The binder covers a broad, mostly helical face of its target, the anaphase-promoting complex, cyclosome, subunit 3, from Leptospira (the chain shown may be one domain of it). The binder is a minibinder of 86 residues.

Target sequence: MIDKITGMPDSKMILKSLKNAYVRRNLENEYLENLTKDPQGIQTNFQAGVYYFEAKEYSKAIQFFQKAIDSNDSKNLEKKHDALFNLGISYLEIGNFKLAISTFNSYLSKYPNGDLVSVLFFRANAYEELNLKEEAKADYKKVLELTLDPDEKQDLQMRIDSLN

Starting binder sequence: SSSLFDKYENKNVYKEYQKQMDKMEKKLENEGPKSFPDYIDEIEELIDEGDNKGAIKVVKELKKDFKDELDDNEHQIADLLIKHLQ

Computed backbone of the complex, before any changes:
Amino acid sequence: MIDKITGMPDSKMILKSLKNAYVRRNLENEYLENLTKDPQGIQTNFQAGVYYFEAKEYSKAIQFFQKAIDSNDSKNLEKKHDALFNLGISYLEIGNFKLAISTFNSYLSKYPNGDLVSVLFFRANAYEELNLKEEAKADYKKVLELTLDPDEKQDLQMRIDSLN
Amino acid sequence: SSSLFDKYENKNVYKEYQKQMDKMEKKLENEGPKSFPDYIDEIEELIDEGDNKGAIKVVKELKKDFKDELDDNEHQIADLLIKHLQ
Repeated sequence: MIDKITGMPDSKMILKSLKNAYVRRNLENEYLENLTKDPQGIQTNFQAGVYYFEAKEYSKAIQFFQKAIDSNDSKNLEKKHDALFNLGISYLEIGNFKLAISTFNSYLSKYPNGDLVSVLFFRANAYEELNLKEEAKADYKKVLELTLDPDEKQDLQMRIDSLN
Repeated sequence: SSSLFDKYENKNVYKEYQKQMDKMEKKLENEGPKSFPDYIDEIEELIDEGDNKGAIKVVKELKKDFKDELDDNEHQIADLLIKHLQ
């Protein structure tokens, strides 16, 4: 950043950048240490998946979320639920919409009491990216039925209408 | 308006990432008599009070006390902050 015209950050933004850089690097070191100590663990692989997802290294995130899902670890079983959801989101981020849909279908089958609204929304997004308009509309309409916020309802309805 | 995708897109991932970052920050608060977060909080308070000279002094103290714990990038960000506060 050169000056205010080019978007030079203020002092508190620079301070926050310093804080986040140091905290993130220490978090990185903790992930590497935990993976070394427990390479087959659900929690350790889930943590690594989240780290690489935030780093935008989605192929690595997919590998670690899959390892968490496939793990035989008896601790932190609830993280498999989160790992399966984040696996689907990771497939969306790399543009593998067919695998994203398959992953969300698995989520809905395994976790009928899970986050239905979020999964349906993202599955609709994946259908839309594949130009599967009727399937996308069906999922968006289900999200619309479950949504109470009027502004969200309006945005969803506009999205549905755009697919006609 | 268009915030709908933001609401759903990162809901679980950002929550988990922020939880891990918050947990690490809390862990760092328990290290030593004056921790890295203690320095950050003091610097922020001085900036909020408009005491730029005081903030510069504390950033320099942080760089000195954490000389080997900060990497080169973090030292450069701290130097940028000092320059910006001058």

This face mixes greasy patches with charge. At one end, target residues Phe121, Phe122 and Leu156 lie near the acids Glu152 and Asp155. In the middle, Phe53, Val50 and Leu27 neighbor Arg24 and Glu54. At the other end, Ile14, Leu15, Leu18 and Tyr22 sit among Lys12, Lys19 and Arg25. The binder's long first helix spans the first two regions and reaches Tyr22; its later helices cover the third.

Structures and outcomes here are all computed by a prediction model, and no experiment has confirmed any of them. Each candidate is compared with the parent, the best design so far.

## Trial 1: Ile40Trp, Glu74Tyr, Leu81Asp

Consequence of Ile40Trp, Glu74Tyr and Leu81Asp together: much weaker predicted binding, so the parent stays. In the parent, binder Leu81 packs against target Ser11, Ile14 and Leu15; Asp81 keeps only Ile14. Tyr74 loses Glu74's salt bridge with target Arg25, and Trp40 no longer touches Leu18. A charged side chain probably suits the greasy surroundings of position 81 poorly, though the three mutations cannot be separated.

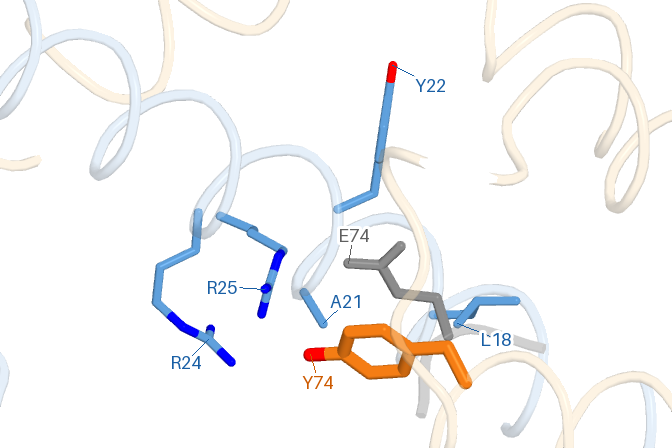
Close-up of Glu74Tyr, with the old side chain gray, the new one orange, and target residues Leu18, Ala21, Tyr22, Arg24 and Arg25 blue. Throughout, dashed lines are the polar contacts of just the one model drawn; some don't hold up in repeat predictions, and the text doesn't count them.

## Trial 2: Lys7Arg, Ile43Leu, Glu69Val

With Lys7Arg, Ile43Leu and Glu69Val, predicted binding comes out about equal to the parent's, and the parent stays. Arg7 keeps the salt bridge with target Glu152 and adds one with Asp149. Leu43 still packs on Leu15. Val69 gains contact with Tyr22, while the backbone at 69 keeps its hydrogen bond to Arg25. The first two mutations preserve charge or greasiness, which may be why little changes.

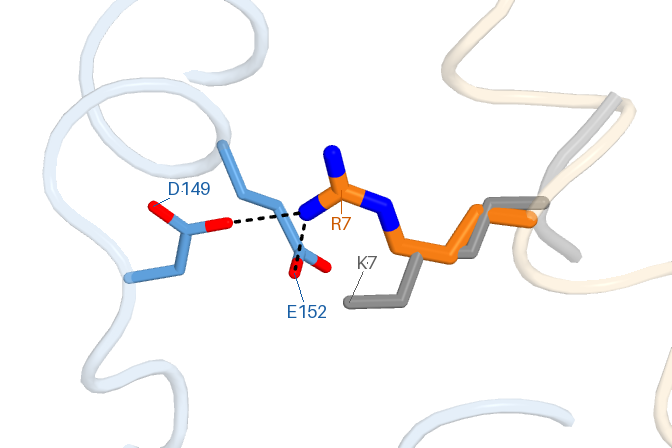
Close-up of Lys7Arg, with target residues Asp149 and Glu152.

## Trial 3: Lys11Asn, Lys27Asn

Judged against the parent, the Lys11Asn and Lys27Asn candidate's modelled hold on the target is neither firmer nor looser; the parent stays. Lys11 only grazes target Asp115 and Ser118, and Asn11 still grazes Asp115. At position 27, a salt bridge with target Glu30 gives way to a glancing contact. That charge pair may therefore contribute little to the prediction.

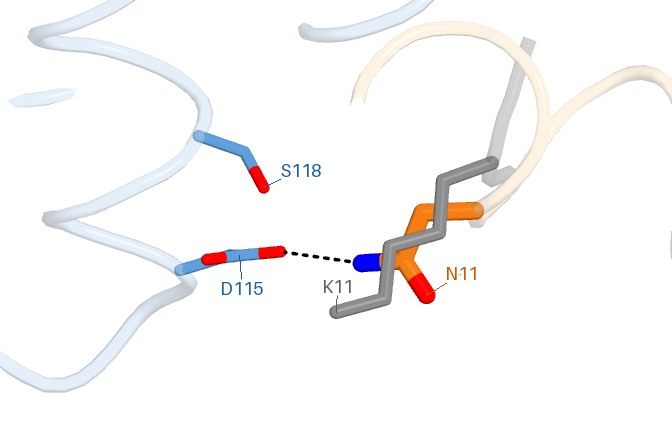
Close-up of Lys11Asn, with target residues Asp115 and Ser118.

## Trial 4: Glu9Tyr, Glu25Tyr

The candidate with Glu9Tyr and Glu25Tyr looks like neither a better nor a worse predicted binder than the parent, which is kept. Glu9 sits near target Glu93, a like charge; Tyr9 instead hydrogen-bonds to Glu93 and packs on Phe53. Tyr25 gives up a salt bridge with Lys19 but packs on Lys19 and Val23. Gains and losses may cancel, though the contacts cannot prove it.

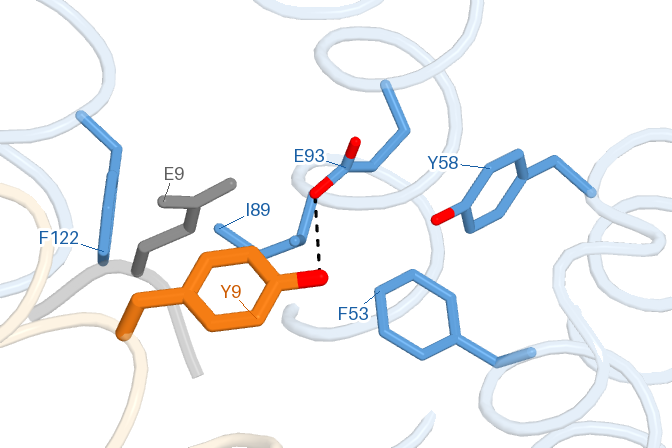
Close-up of Glu9Tyr, with target residues Phe53, Tyr58, Ile89, Glu93 and Phe122.

## Trial 5: Lys7His, His84Thr

Lys7His and His84Thr leave the binder an equally good one by prediction, and the parent is unchanged. His7 loses the salt bridge with target Glu152 and merely brushes it. Thr84 gives up the hydrogen bond to Ser11 and the contact with Asp10, yet still packs on Ser11 and Ile14. Nearby, binder Leu85 gains contact with Ser11. The lost polar contacts may matter little here, or the new packing may offset them.

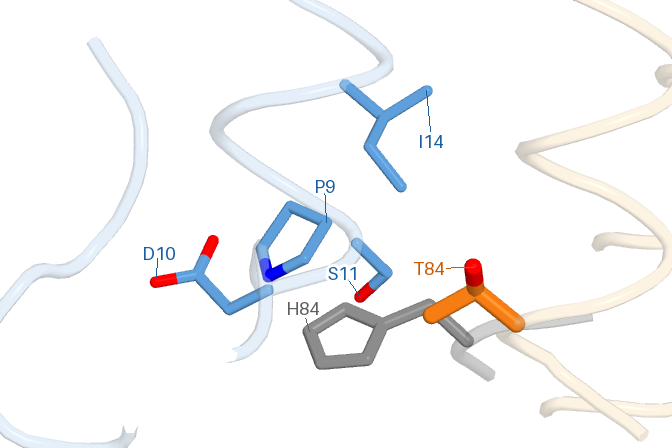
Close-up of His84Thr, with target residues Pro9, Asp10, Ser11 and Ile14.

## Trial 6: Tyr8Leu, Tyr17Phe, Asp38Asn

The outcome of Tyr8Leu, Tyr17Phe and Asp38Asn is a predicted gain in binding to the target, and this candidate becomes the new parent. Leu8 keeps target Phe121 and Phe122 but drops Val117 and Ser118. Phe17 loses a hydrogen bond to Arg24, still packs on Arg24 and Glu54, and adds Leu27 and Tyr51. Residue 38 has no steady target contact before or after. Less polar side chains may suit the greasy surroundings of 8 and 17, but the trial does not say which mutation helps.

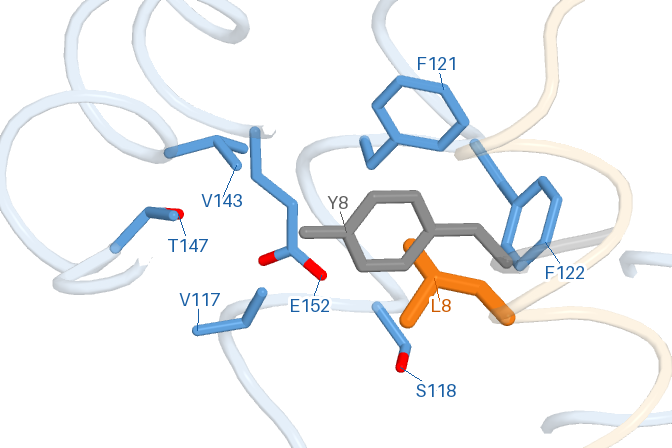
Close-up of Tyr8Leu, with target residues Val117, Ser118, Phe121, Phe122, Val143, Thr147 and Glu152.

## Trial 7: Leu4Tyr, Lys11Gly, Phe36Ile

Consequence of Leu4Tyr, Lys11Gly and Phe36Ile: predicted binding is preserved, and the parent stays. Leu4 packs on target Phe121, Glu152 and Leu156, whereas Tyr4 has no steady contact. Gly11 loses a salt bridge with Asp115. Ile36 keeps Tyr22 but not Leu18 or Lys19. Binder Val13 gains Val50 and Asn86, but the contacts do not really explain how so much loss goes unpunished.

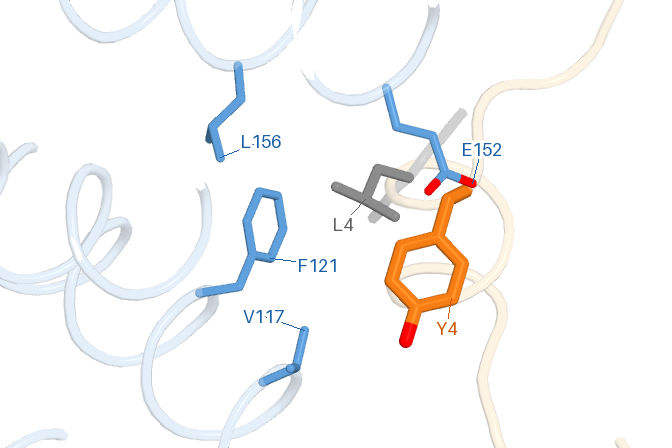
Close-up of Leu4Tyr, with target residues Val117, Phe121, Glu152 and Leu156.

## Trial 8: Phe5Glu, Glu16Gln

With Phe5Glu and Glu16Gln, predicted binding comes out stronger than the parent's, and this candidate takes over as parent. Phe5 packs on target Leu92, Phe121, Phe122 and Asn125; Glu5 keeps only Phe121. Gln16 still packs on Val50 and adds a hydrogen bond to Asn86. That new bond may help, but the contacts lost at position 5 leave the gain only partly explained.

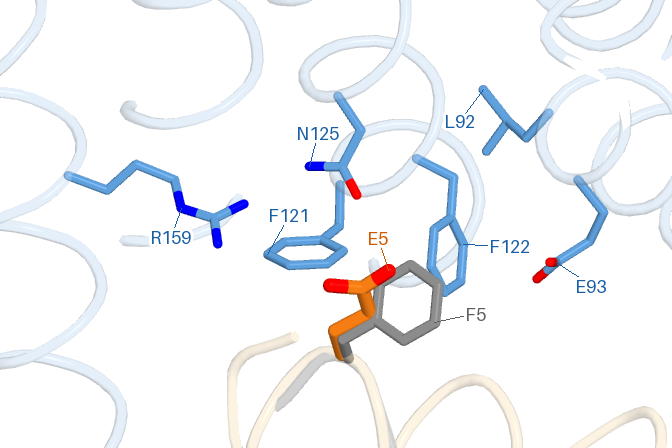
Close-up of Phe5Glu, with target residues Leu92, Glu93, Phe121, Phe122, Asn125 and Arg159.

## Trial 9: Leu62Phe, Ile77Val

Judged against the parent, the Leu62Phe and Ile77Val candidate's predicted hold on the target is looser, so the parent remains. Ile77 packs on target Ser17 and Leu18; the smaller Val77 keeps only Leu18. Residue 62 grazes Leu18 either way. Binder Phe36 and Ile40 also lose Leu18. Less side-chain bulk at 77 may leave this patch less well filled, though Leu62Phe could share the blame.

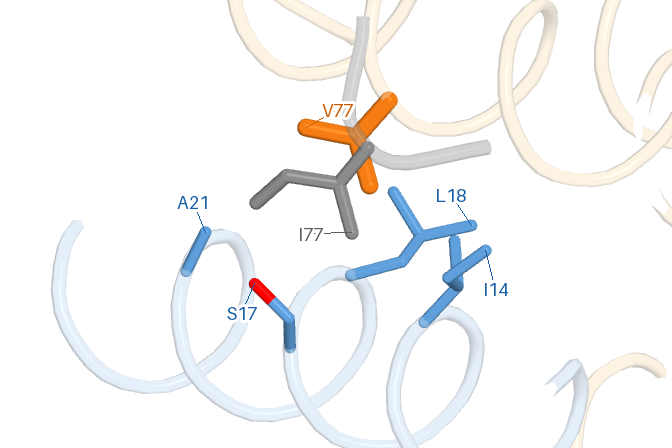
Close-up of Ile77Val, with target residues Ile14, Ser17, Leu18 and Ala21.

## Trial 10: Phe17Tyr, Phe36Tyr, Glu74Met

The candidate with Phe17Tyr, Phe36Tyr and Glu74Met looks like a worse predicted binder than the parent, which is retained. Tyr17 hydrogen-bonds to target Arg24 but loses its packing on Arg24 and Tyr51. Tyr36 hydrogen-bonds to the backbone of Leu18 and loses Lys19. Met74 packs on Arg25 but cannot form Glu74's salt bridge with it. The added hydrogen bonds probably do not make up for these losses; which mutation costs most is unclear.

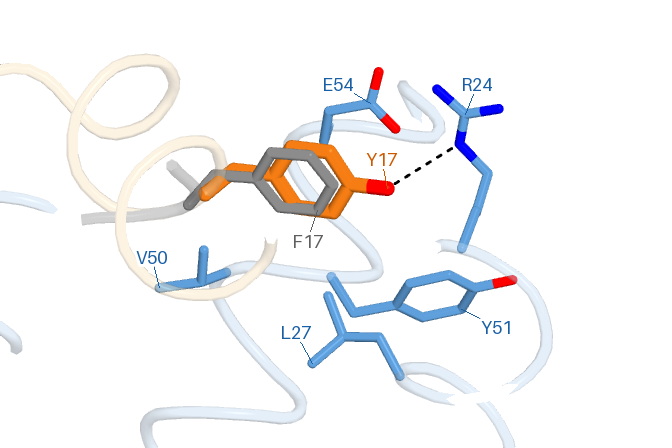
Close-up of Phe17Tyr, with target residues Arg24, Leu27, Val50, Tyr51 and Glu54.

## Trial 11: Tyr14Asp, Phe36Val, Glu69Tyr

Tyr14Asp, Phe36Val and Glu69Tyr leave the binder a weaker one by prediction, and the parent stays. Tyr14 packs on target Glu54; Asp14 has no steady contact. Val36 keeps only Tyr22, which binder Phe66 also stops touching. The backbone at 69 still hydrogen-bonds to Arg25. Replacing a large aromatic with a small acid near Glu54 may be part of the cost, but the three mutations come together.

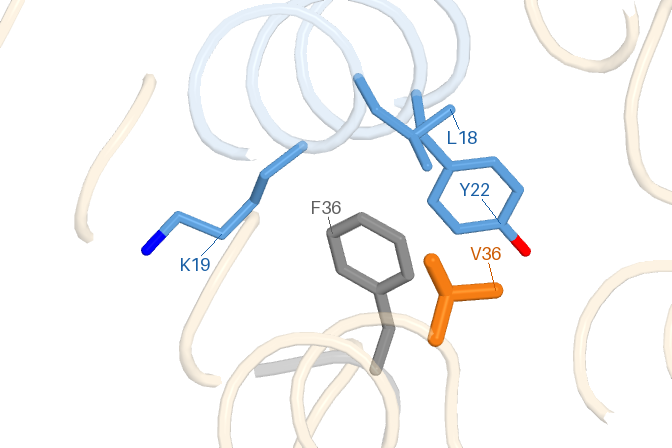
Close-up of Phe36Val, with target residues Leu18, Lys19 and Tyr22.

## Trial 12: Phe36Ile, Glu69Arg

The outcome of Phe36Ile and Glu69Arg is no real change in predicted binding to the target, and the parent stays. Ile36 holds on to target Tyr22 while losing Leu18 and Lys19, and the backbone at 69 keeps its hydrogen bond to Arg25. Ile36 may retain enough greasy bulk to serve, in line with its earlier appearance in trial 7.

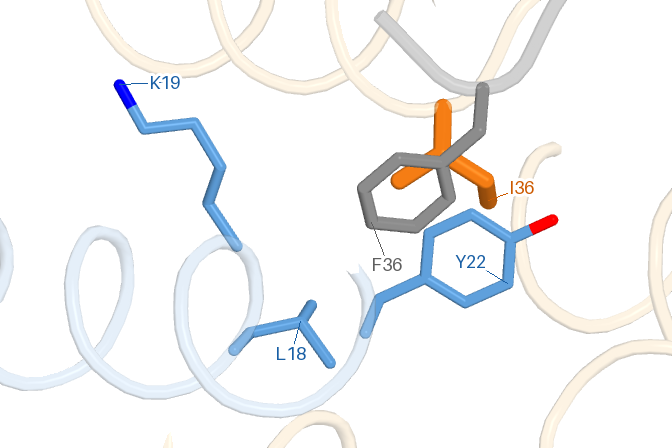
Close-up of Phe36Ile, with target residues Leu18, Lys19 and Tyr22.

## Trial 13: Met24Lys, Phe36Ala

Consequence of Met24Lys and Phe36Ala: weakened predicted binding, with the parent unchanged. Lys24 still packs on target Val23, Asn26 and Leu27 and gains a salt bridge with Glu30. Ala36 touches only Tyr22, and binder Phe66 loses that same residue. Ala36 is probably too small to fill the space Phe36 occupies, though Met24Lys may also contribute.

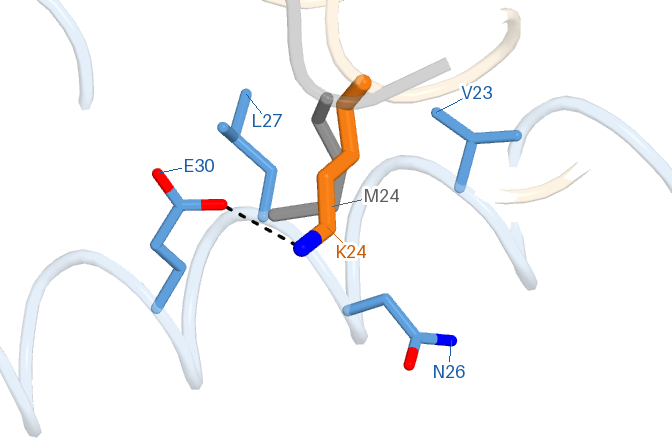
Close-up of Met24Lys, with target residues Val23, Asn26, Leu27 and Glu30.

## Trial 14: Glu9Met, His75Asn

With Glu9Met and His75Asn, predicted binding comes out stronger than the parent's, and this candidate becomes the new parent. Glu9 only skims target Phe122, while Met9 packs on Phe53, Ile89 and Phe122. Residue 75 has no steady target contact in either version. A greasy, uncharged side chain probably suits this patch better than an acid, although the two mutations are not tested apart.

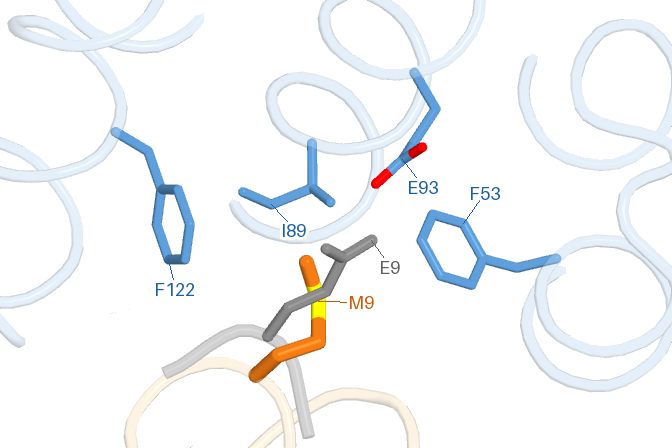
Close-up of Glu9Met, with target residues Phe53, Ile89, Glu93 and Phe122.

## Trial 15: Lys11Asn, Phe17Lys, Glu25Gln

Judged against the parent, the Lys11Asn, Phe17Lys and Glu25Gln candidate's predicted hold on the target is far looser, and the parent stays. Phe17 packs on target Arg24, Val50, Tyr51 and Glu54; Lys17 keeps only Glu54 and brings a like charge close to Arg24. Asn11 loses the salt bridge with Asp115, and Gln25 swaps one with Lys19 for a hydrogen bond. The positive charge at 17 is a likely contributor, but not an isolated one.

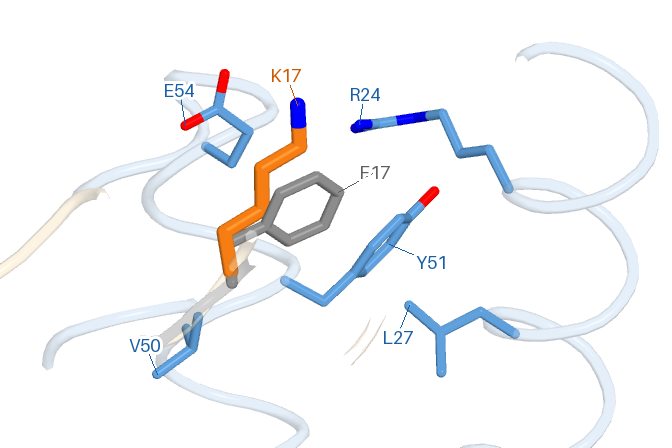
Close-up of Phe17Lys, with target residues Arg24, Leu27, Val50, Tyr51 and Glu54.

## Trial 16: Lys11Glu, Glu69Ala

The candidate with Lys11Glu and Glu69Ala looks like a worse predicted binder than the parent, which is kept. Glu11 loses Lys11's salt bridge with target Asp115. Ala69 loses a side-chain hydrogen bond to Tyr22, while its backbone still bonds to Arg25. An acid at 11 may be unwelcome near Asp115, but the loss could equally come from position 69.

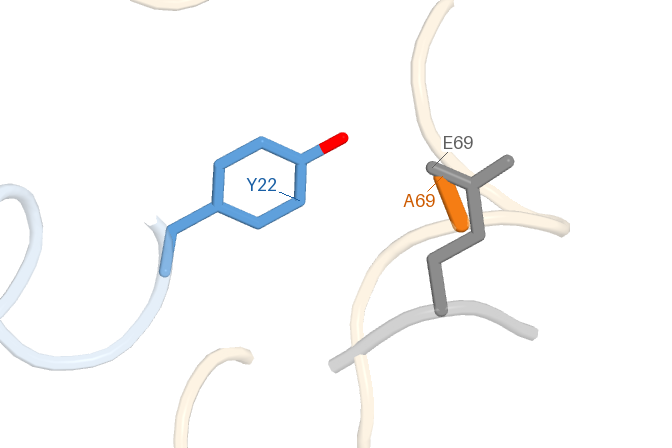
Close-up of Glu69Ala, with target residue Tyr22.

## What this target wants from a binder

The best design overall is the candidate from trial 14, with a large predicted improvement over the start. It carries Phe5Glu, Tyr8Leu, Glu9Met, Glu16Gln, Tyr17Phe, Asp38Asn and His75Asn.

Final binder sequence: SSSLEDKLMNKNVYKQFQKQMDKMEKKLENEGPKSFPNYIDEIEELIDEGDNKGAIKVVKELKKDFKDELDDNENQIADLLIKHLQ

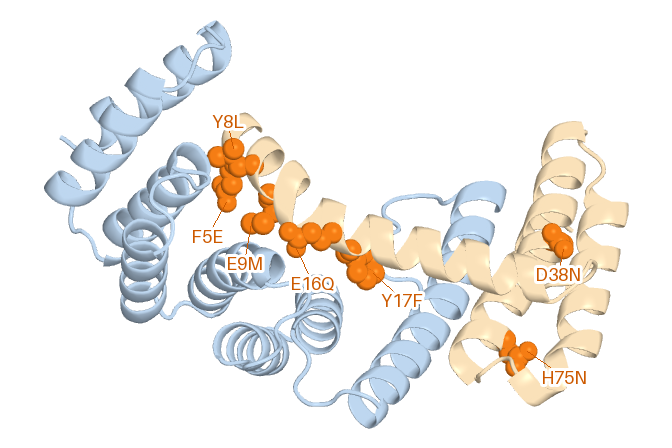
The whole final complex, target pale blue and binder pale orange, with the side chains that differ from the start shown as orange spheres.

Along the first helix, the predictions favor greasy side chains at binder positions 8, 9 and 17, facing target Phe121 and Phe122, Phe53 and Ile89, and Val50 and Tyr51. Position 17 appears to want an uncharged aromatic: Phe17 is in the best design, and the candidate with Lys17 falls far behind. Gln16 fits beside Val50 and Asn86. Glu5 is accepted even among aromatics, for reasons the contacts leave open.

On the later helices, large greasy side chains at 36, 77 and 81 cover target Leu18, Tyr22, Ile14 and Leu15. Phe or Ile at 36 holds up in the predictions, while Tyr, Val and Ala appear only in weaker candidates, always with other mutations. Glu74 is worth keeping opposite Arg25, since both candidates that replace it do worse, though never alone.

Charge is more forgiving at the edges. Lys7 can become Arg or His without a clear predicted cost, and Lys11 can become Asn or Gly in some combinations; Glu11 is riskier. The predictions advise against acids at 14 and 81, positive charge at 17 and shrinkage at 36 or 77. Because every trial combines mutations, these are leanings to test one at a time, not settled rules.